User: The target is a bacterial VapC family toxin, from a type II toxin-antitoxin system.

Its sequence is: MAPVFVLDSSALLAFLYGERGREQVQELLLKATLSRVSLRLHRLHLGEVYYVFYRKGGARVAETMLGDVGQLPVVVEDRVSPALMREAGRIKASYRVSYADAFAVGLARIRKGTLVSADRHEFTPVESAEEVAVNWIR

The starting minibinder is: MKEIDLDELNDEQLKELAEKALRIFIIAKKYSGIGLKEFMKLAEEVFKENEKYMEAFEEAIEERKDEIQ

Modelled complex:
């Protein structure tokens, strides 16, 4: 089974905006074309990227971004399973993270994968507590 | 799913994989402005020792050079 990596919104934004750390995300995308890794992104975190683009350029720009992201080798997960809800809830209750970030941790835990993120402030505590492995893109 | 073995692919299969990598580059260029040279360095790191695949990727780029600009 290919190792699973879960992108959060910061990782996808780093790739789309060409921010520092984009190279790691690009490398993972290329590896995914060979099935060397499995890349996951929850719809919630794609939604965070969506509203960033919406603020910048309106609905047309945000919808264009959705179409383009749909061409990337990333599995967009739509479901909030009872297991995901429970994991995210426990993380939110136990750490000072946003609810959206708790879902990123929860998804990575359920998929037994590694979280890919630039957001050290949010995720360092959960990494230190060994809730999730993190690939820091910067 | 099993990791793809590049040495077992025929020319059409290599072209299909090269098109996937090219799609990633097109999107990266569209949004971030990354240059082909920088992208190729990263592609070489991922695909490093498969010369047939790298040739297929370079050929795909050349065929779509006008579209990529």
């Amino acid at each position: 089974m290919a190792p699973v990596f879960v992108l959060d919104s910061s990782a996808l934004l780093a790739f789309l905006y060409g921010e520092r750390g984009r190279e790691q995300v690009q490398e993972l995308l290329l590896k995914a074309t060979l099935s060397r890794v499995s890349l996951r992104l929850h719809r919630l975190h794609l939604g965070e990227v969506y509203y960033v683009f919406y603020r910048k350029g309106g609905a047309r720009v945000a919808e264009t971004m959705l179409g383009d992201v749909g061409q990337l080798p990333v599995v967009v997960e739509d479901r909030v399973s009872p297991a995901l809800m429970r994991e995210a809830g426990r993380i939110k209750a136990s750490y000072r993270v946003s609810y959206a970030d708790a879902f990123a941790v929860g998804l990575a835990r359920i998929r037994k994968g590694t979280l890919v993120s630039a957001d050290r402030h949010e995720f360092t505590p959960v990494e230190s507590a060994e809730e999730v492995a993190v690939n820091w893109i910067r | 799913m099993k990791e793809i073995d590049l040495d077992e692919l025929n020319d059409e299969q290599l072209k299909e994989l090269a098109e996937k990598a090219l799609r990633i580059f097109i999107i990266a260029k569209k949004y971030s402005g990354i240059g082909l040279k920088e992208f190729m360095k990263l592609a070489e790191e991922v695909f490093k020792e498969n010369e047939k695949y790298m040739e297929a990727f370079e050929e795909a780029i050349e065929e779509r050079k006008d579209e990529i600009q």

Where is the site?

Advisor: It is mostly helical. The target presents nonpolar side chains such as Phe15, Leu16, Leu30, Leu34, Phe53 and Met65, alongside charged ones such as Arg22, Glu27, Arg36 and Asp68. The binder meets them with two helices and nearby loops. Every structure and binding effect here is computed, not measured.

Each candidate mutates the baseline, the best binder so far, and replaces it only if predicted binding improves.

User: Take Tyr31→Ile, Leu42→Arg and Phe47→Val. In the binder's first helix, Tyr31 contacts target Leu16, Phe53, Met65 and Asp68, hydrogen bonding to Asp68 and the Met65 backbone. In its second, Leu42 meets target Glu23 and Gln26, and Phe47 meets Leu30 and Leu34. What happens?

Advisor: Predicted binding is reduced. Ile31 touches target Leu16, Tyr17 and Phe53 but makes neither hydrogen bond, Arg42 keeps only Glu23, and Val47 loses Leu30. Any of these losses could contribute.

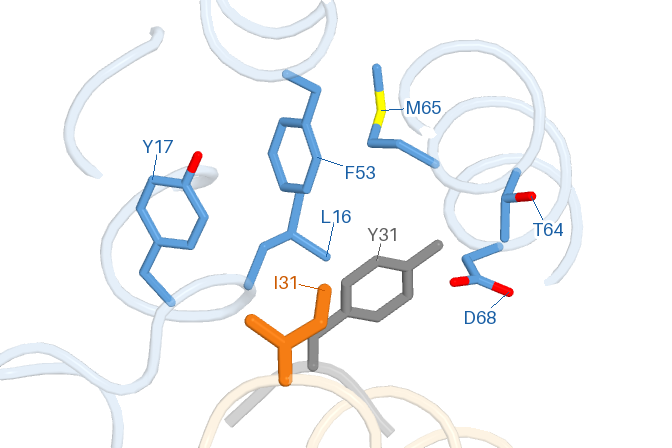
Tyr31→Ile near target Leu16, Phe53 and Asp68, with the old side chain gray, the new one orange and target residues blue. Here and below, any dashes link polar atoms that lie close in one sampled model; the text counts only contacts that most of the models share.

User: What about Lys20→Met, Ala28→Glu and Tyr31→Met? Lys20 lies against target Thr33, and Ala28 against Phe15.

Advisor: Predicted affinity is much lower. The pose shifts, Met20 adds target Pro73, and Glu28 pairs with Arg22. Met31 keeps only Leu16 and Phe53, and the binder's Ile4 loses its backbone hydrogen bond to target Leu34. The new salt bridge apparently cannot compensate.

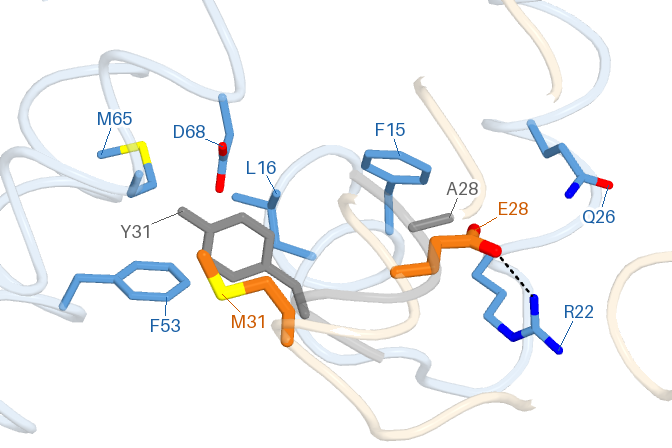
Tyr31→Met and Ala28→Glu beside target Phe15, Leu16, Arg22 and Phe53.

User: And Phe47→Ile alone, at the contact with target Leu30 and Leu34?

Advisor: Predicted binding is essentially unchanged, so Phe47 stays. Ile47 holds target Leu34 but not Leu30, suggesting that an aromatic ring is dispensable here.

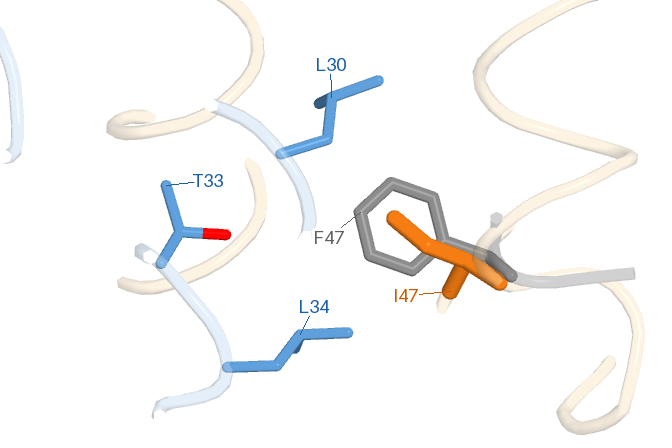
Phe47→Ile beside target Leu30, Thr33 and Leu34.

User: How do Glu3→Met, Glu38→Lys and Val46→Thr fare? Glu3 forms a salt bridge with target Arg36, and Glu38 with Arg22, near the like-charged Glu23. Val46 touches target Glu27, Leu30 and Lys31, and its backbone bonds to Arg36.

Advisor: This is a poorer predicted binder. Met3 touches target Arg36 without a charge pair, Lys38 switches to Glu23, and Thr46 keeps only Leu30 and the backbone bond. A lost salt bridge and thinner packing are both plausible causes.

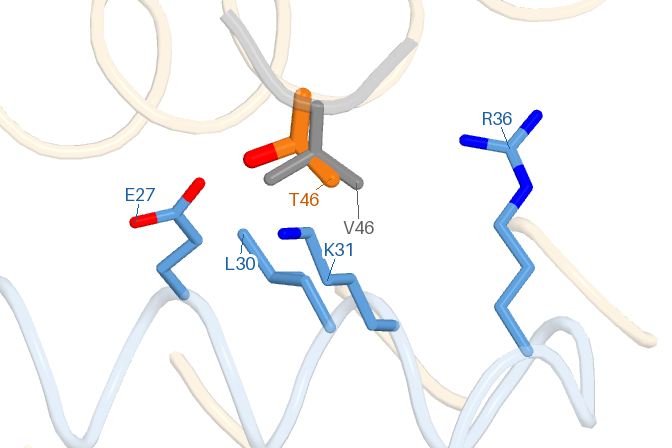
Val46→Thr among target Glu27, Leu30, Lys31 and Arg36.

User: What does Tyr31→Val do by itself, given the tyrosine's reach to target Met65 and Asp68?

Advisor: It is expected to reduce affinity sharply. Val31 touches only target Leu16. Valine is probably too short to span this surface, and it has no hydroxyl for hydrogen bonding.

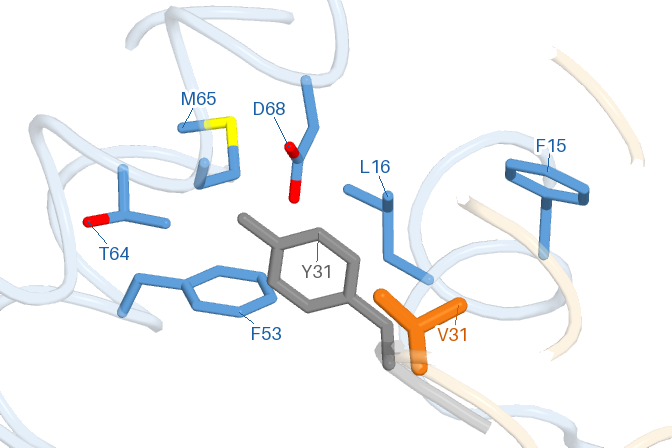
Tyr31→Val with target Leu16, Phe53, Met65 and Asp68.

User: And Tyr31→Glu, replacing that same hydrogen-bonding ring?

Advisor: Predicted binding is greatly reduced. Glu31 touches target Tyr17 and pairs with Lys56, but gives up all the tyrosine's partners. A carboxylate seems ill suited to a largely nonpolar patch bordered by the target's Asp68.

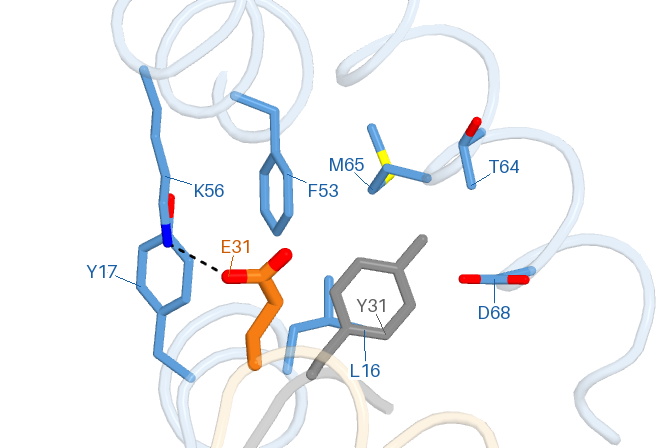
Tyr31→Glu with target Tyr17, Phe53, Lys56 and Asp68.

User: The binder's Ala21, in the first helix, only grazes target Leu30. What about Ala21→Trp?

Advisor: Predicted affinity is lower. Trp21 contacts target Leu30 and hydrogen bonds to Thr33, but the binder's Ile24 and Phe47 both lose Leu30. The bulky ring likely displaces existing packing.

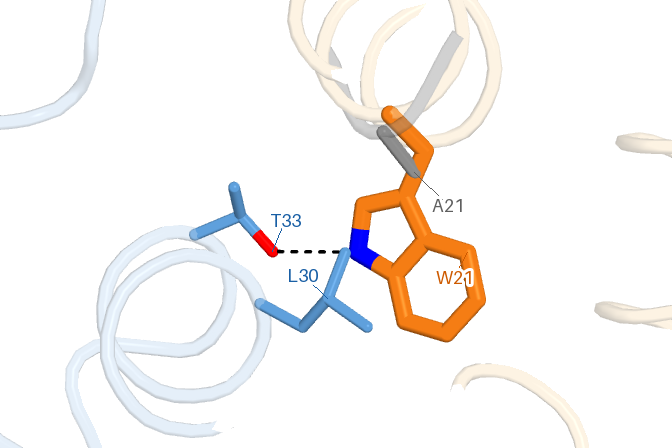
Ala21→Trp beside target Leu30 and Thr33.

User: Consider Ile34→Leu, Leu42→Ile and Lys48→Glu. The binder's loop residue Ile34 brushes target Gln26, Leu42 rests on Glu23 and Gln26, and Lys48 has no steady partner.

Advisor: Predicted binding is improved, and this becomes the baseline. The binder's Leu34 lies against target Arg22, Ile42 adds Glu27, and Glu48 sits at the edge of Arg36. The backbone of binder Phe39 also gains a hydrogen bond to target Gln26. Closer packing and a more suitable charge may both help, but no single mutation can be credited.

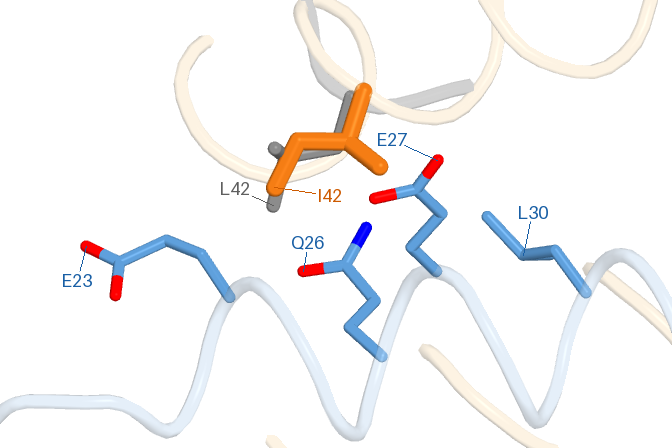
Leu42→Ile among target Glu23, Gln26, Glu27 and Leu30.

User: From there, what about Ala28→Ile, Val46→Met and Phe47→Tyr? Ala28 touches target Phe15, while Val46 and Phe47 share Leu30.

Advisor: The combination is expected to reduce affinity. Ile28 keeps target Phe15, but Met46 loses Glu27 and the Arg36 bond, and Tyr47 loses Leu30. The larger side chains may fit less snugly.

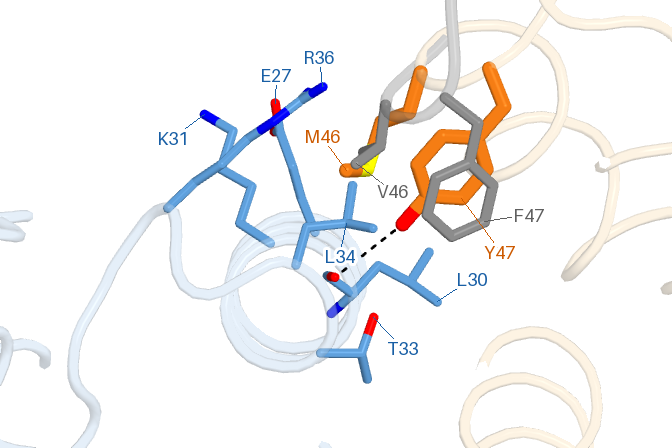
Val46→Met and Phe47→Tyr near target Glu27, Leu30, Leu34 and Arg36.

User: And Lys2→Arg, Ile27→Leu and Phe39→Leu? Lys2 skims target Ser35, Ile27 contacts Asp68 and Leu72, and Phe39 covers Gln26 and Leu30.

Advisor: This is a far poorer predicted binder. Arg2 and Leu27 keep the same partners, but Leu39 loses target Leu30 and the hydrogen bond to Gln26. Binder Tyr31 also loses its bond to target Met65. Both helices seem to sit less well, though the cause is not isolated.

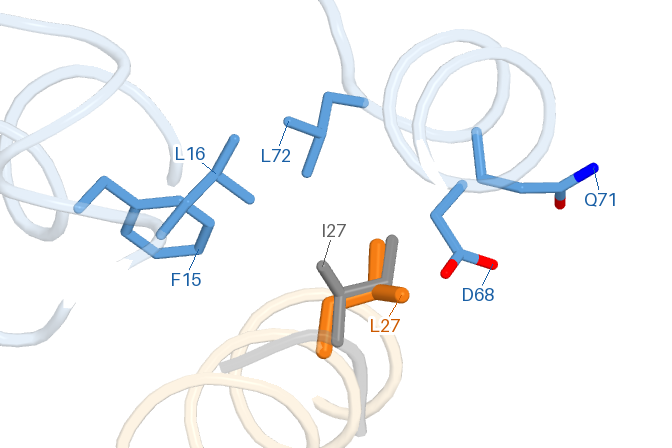
Ile27→Leu near target Phe15, Asp68 and Leu72.

User: How about Met1→Glu, Tyr31→Val and Phe39→Met? Met1 rests on target Ser35, and the two rings have their usual partners, including Phe53 and Leu30 respectively.

Advisor: Predicted affinity falls steeply. Glu1 hardly meets target Ser35, Val31 reaches only Leu16, and Met39 has no stable contact. Tyr31→Val is very costly alone, so this says little about the other two.

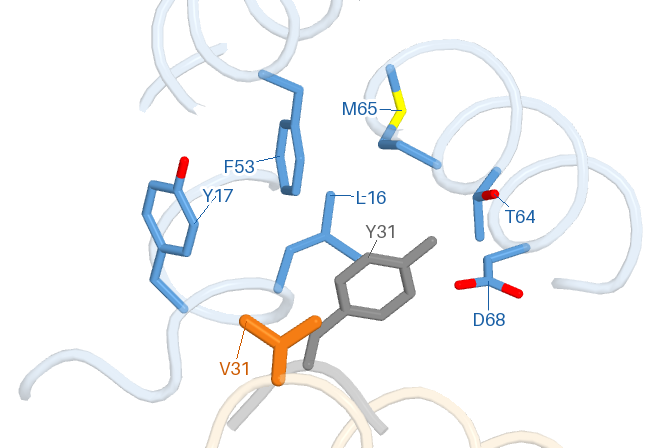
Tyr31→Val near target Leu16, Tyr17, Phe53 and Asp68.

User: Ala43, in the binder's second helix, lies at the fringe of target Gln26 and Leu30. What does Ala43→Glu do?

Advisor: It is expected to enhance affinity, and it joins the baseline. Glu43 itself still makes only glancing contact. Elsewhere, binder Glu48 takes over from Glu3 in the salt bridge with target Arg36, and binder Leu17 gains target Leu34. The effect may be indirect, as the contacts of Glu43 do not explain it.

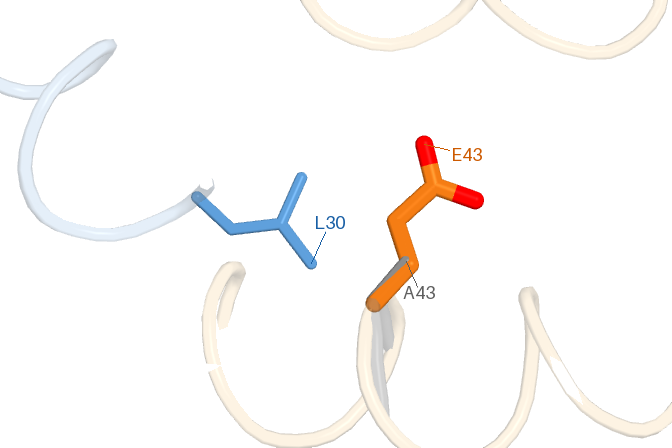
Ala43→Glu beside target Leu30.

User: What about Glu44→Arg next door, where there is no steady target contact?

Advisor: Predicted binding stays about the same, and Glu44 is retained. Arg44 finds no partner either, which probably explains why reversing the charge matters so little.

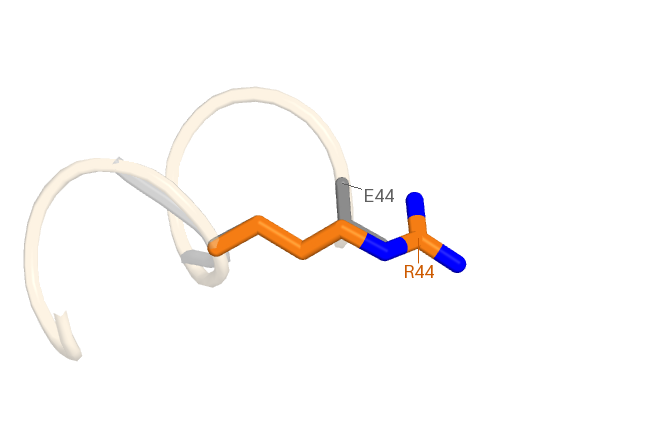
Glu44→Arg, with no target residue near enough to be drawn.

User: Now take Tyr31→Phe, Glu43→Leu and Val46→Ile. Tyr31 bonds to target Met65 and Asp68, Glu43 grazes Gln26 and Leu30, and Val46 touches Glu27, Leu30, Lys31 and Arg36.

Advisor: Predicted affinity is lower. Phe31 keeps the ring's packing and adds target Thr64, but lacks both hydrogen bonds. Leu43 settles on target Leu30, Ile46 loses Lys31 and Arg36, and binder Glu48 loses its salt bridge. The missing polar contacts may outweigh the added packing.

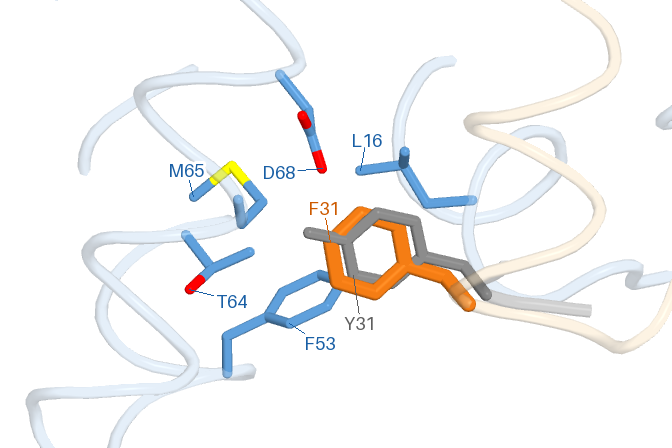
Tyr31→Phe with target Leu16, Phe53, Thr64, Met65 and Asp68.

User: And Ile27→Ser, Lys30→Arg and Phe47→Met? Ile27 meets target Asp68 and Leu72, Lys30 pairs with Asp68, and Phe47 covers Leu30 and Leu34.

Advisor: Predicted binding is severely reduced. The binder cannot be placed with confidence, so its new contacts are unknown. Swapping a nonpolar residue for small, polar serine could contribute, but that is conjecture.

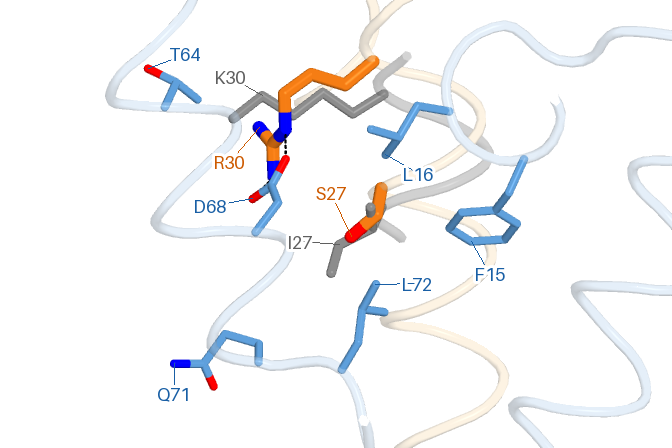
Ile27→Ser and Lys30→Arg near target Asp68, Gln71 and Leu72.

User: What of Ile4→Val, Lys20→Arg and Glu43→Asp? Ile4 touches target Leu34 and bonds to it backbone to backbone, Lys20 meets Thr33, and Glu43 skims Gln26 and Leu30.

Advisor: Predicted affinity is about level, so the baseline stands. Val4 and Asp43 preserve those contacts, and Arg20 adds a hydrogen bond to the target's Thr33 backbone. Each keeps its chemical character, which likely explains the tolerance.

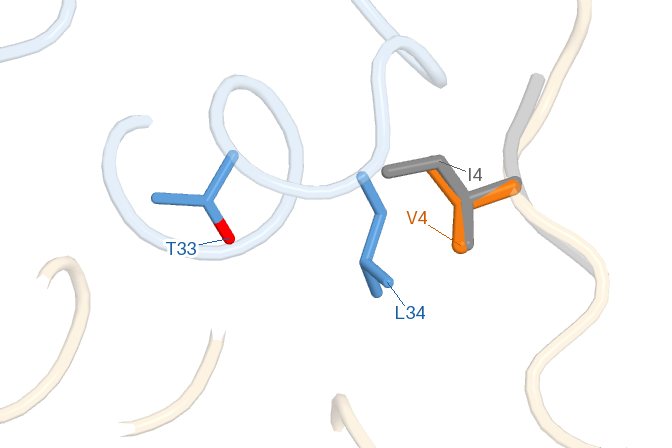
Ile4→Val beside target Thr33 and Leu34.

User: How do Glu3→Asp, Ser32→Phe and Val46→Tyr compare? Glu3 touches target Arg36, Ser32 touches Tyr17, and Val46 sits among Glu27, Leu30 and Lys31.

Advisor: They make a much poorer predicted binder. Asp3 keeps target Arg36, and Phe32 spreads over Phe15, Tyr17, Gly18 and Arg22. Tyr46 bonds to target Glu27 but loses Leu30 and Arg36, while binder Tyr31 loses Met65. The added rings may push their neighbors out of place.

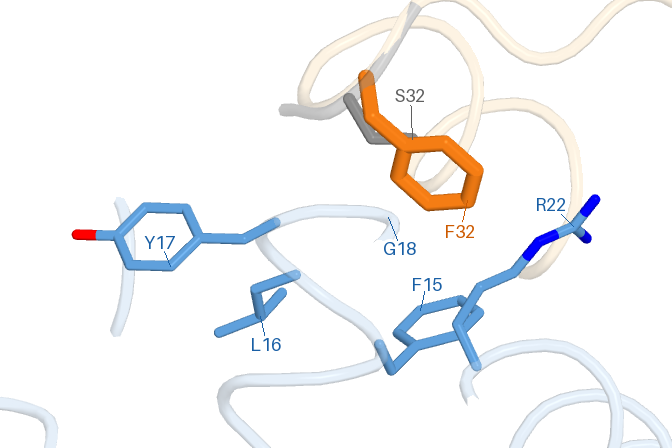
Ser32→Phe among target Phe15, Tyr17, Gly18 and Arg22.

User: And Leu17→Ala, Arg23→Lys and Lys30→Ala? Leu17 contacts target Thr33 and Leu34, Arg23 meets Gln71, and Lys30 pairs with Asp68.

Advisor: These are expected to reduce affinity greatly. Lys23 hydrogen bonds to target Gln71, but Ala17 scarcely reaches its partners and Ala30 has none. Lost packing and the lost salt bridge probably both count.

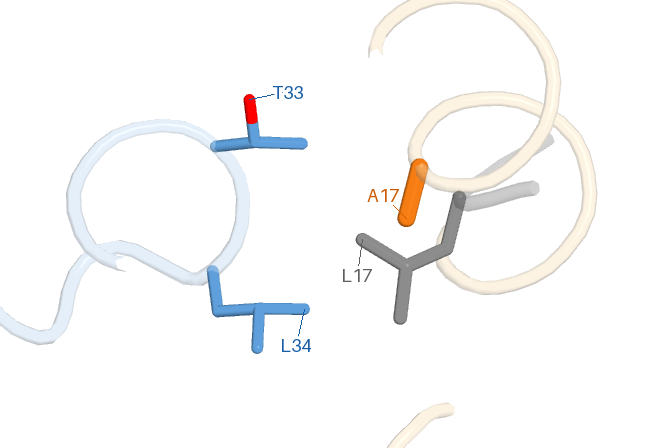
Leu17→Ala beside target Thr33 and Leu34.

User: What about Lys30→Arg, Phe39→Trp and Val46→Arg? Lys30 pairs with target Asp68, Phe39 covers Gln26 and Leu30, and Val46 also touches Leu30, with its backbone bonded to Arg36.

Advisor: Predicted binding is strongly reduced. Arg30 keeps its salt bridge, Trp39 keeps its packing, and Arg46 pairs with target Glu27. However, the backbone bonds to target Gln26 and Arg36 disappear, and binder Ile24 and Phe47 lose Leu30. Crowding there is a plausible cause.

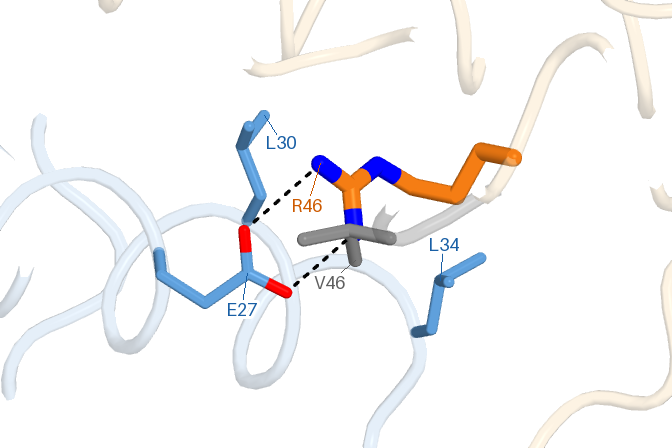
Val46→Arg near target Glu27, Leu30 and Leu34, with the old binder overlaid on the new pose.

User: Which design is best overall?

Advisor: The baseline carrying Ile34→Leu, Leu42→Ile, Ala43→Glu and Lys48→Glu. It is a far better predicted binder than the start, with a confidently modelled interface.

Its sequence is: MKEIDLDELNDEQLKELAEKALRIFIIAKKYSGLGLKEFMKIEEEVFEENEKYMEAFEEAIEERKDEIQ

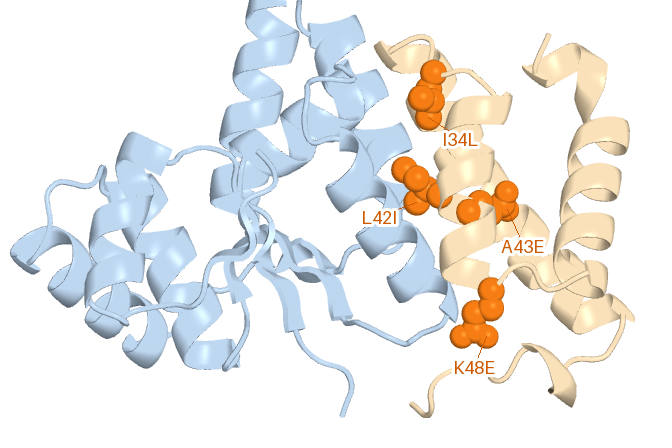
The whole final complex, with the target pale blue, the binder pale orange and side chains that differ from the start as orange spheres.

User: So what does this target want from a binder?

Advisor: The predictions most clearly favor tyrosine at binder position 31, combining a ring against target Leu16, Phe53 and Met65 with hydrogen bonds to Met65 and Asp68. Nearby, they support nonpolar Ile27 against target Leu72 and positive Lys30 opposite Asp68, though both are tested only in combinations.

Around target Leu30 and Leu34, they favor close nonpolar packing from binder Leu17, Ile24, Phe39, Val46 and Phe47, with isoleucine tolerated at 47 and a small residue at 21. The best design also has aliphatic side chains at binder positions 34 and 42, an acid at 43, and Glu48 facing target Arg36. Conservative swaps at 4 and 20 appear harmless, as does reversing the charge at 44.

The predictions argue against shortening or charging position 31 and, less directly, against adding bulk at 32 or 46. New contacts that displace this packing or its backbone hydrogen bonds tend to come with lower predicted affinity.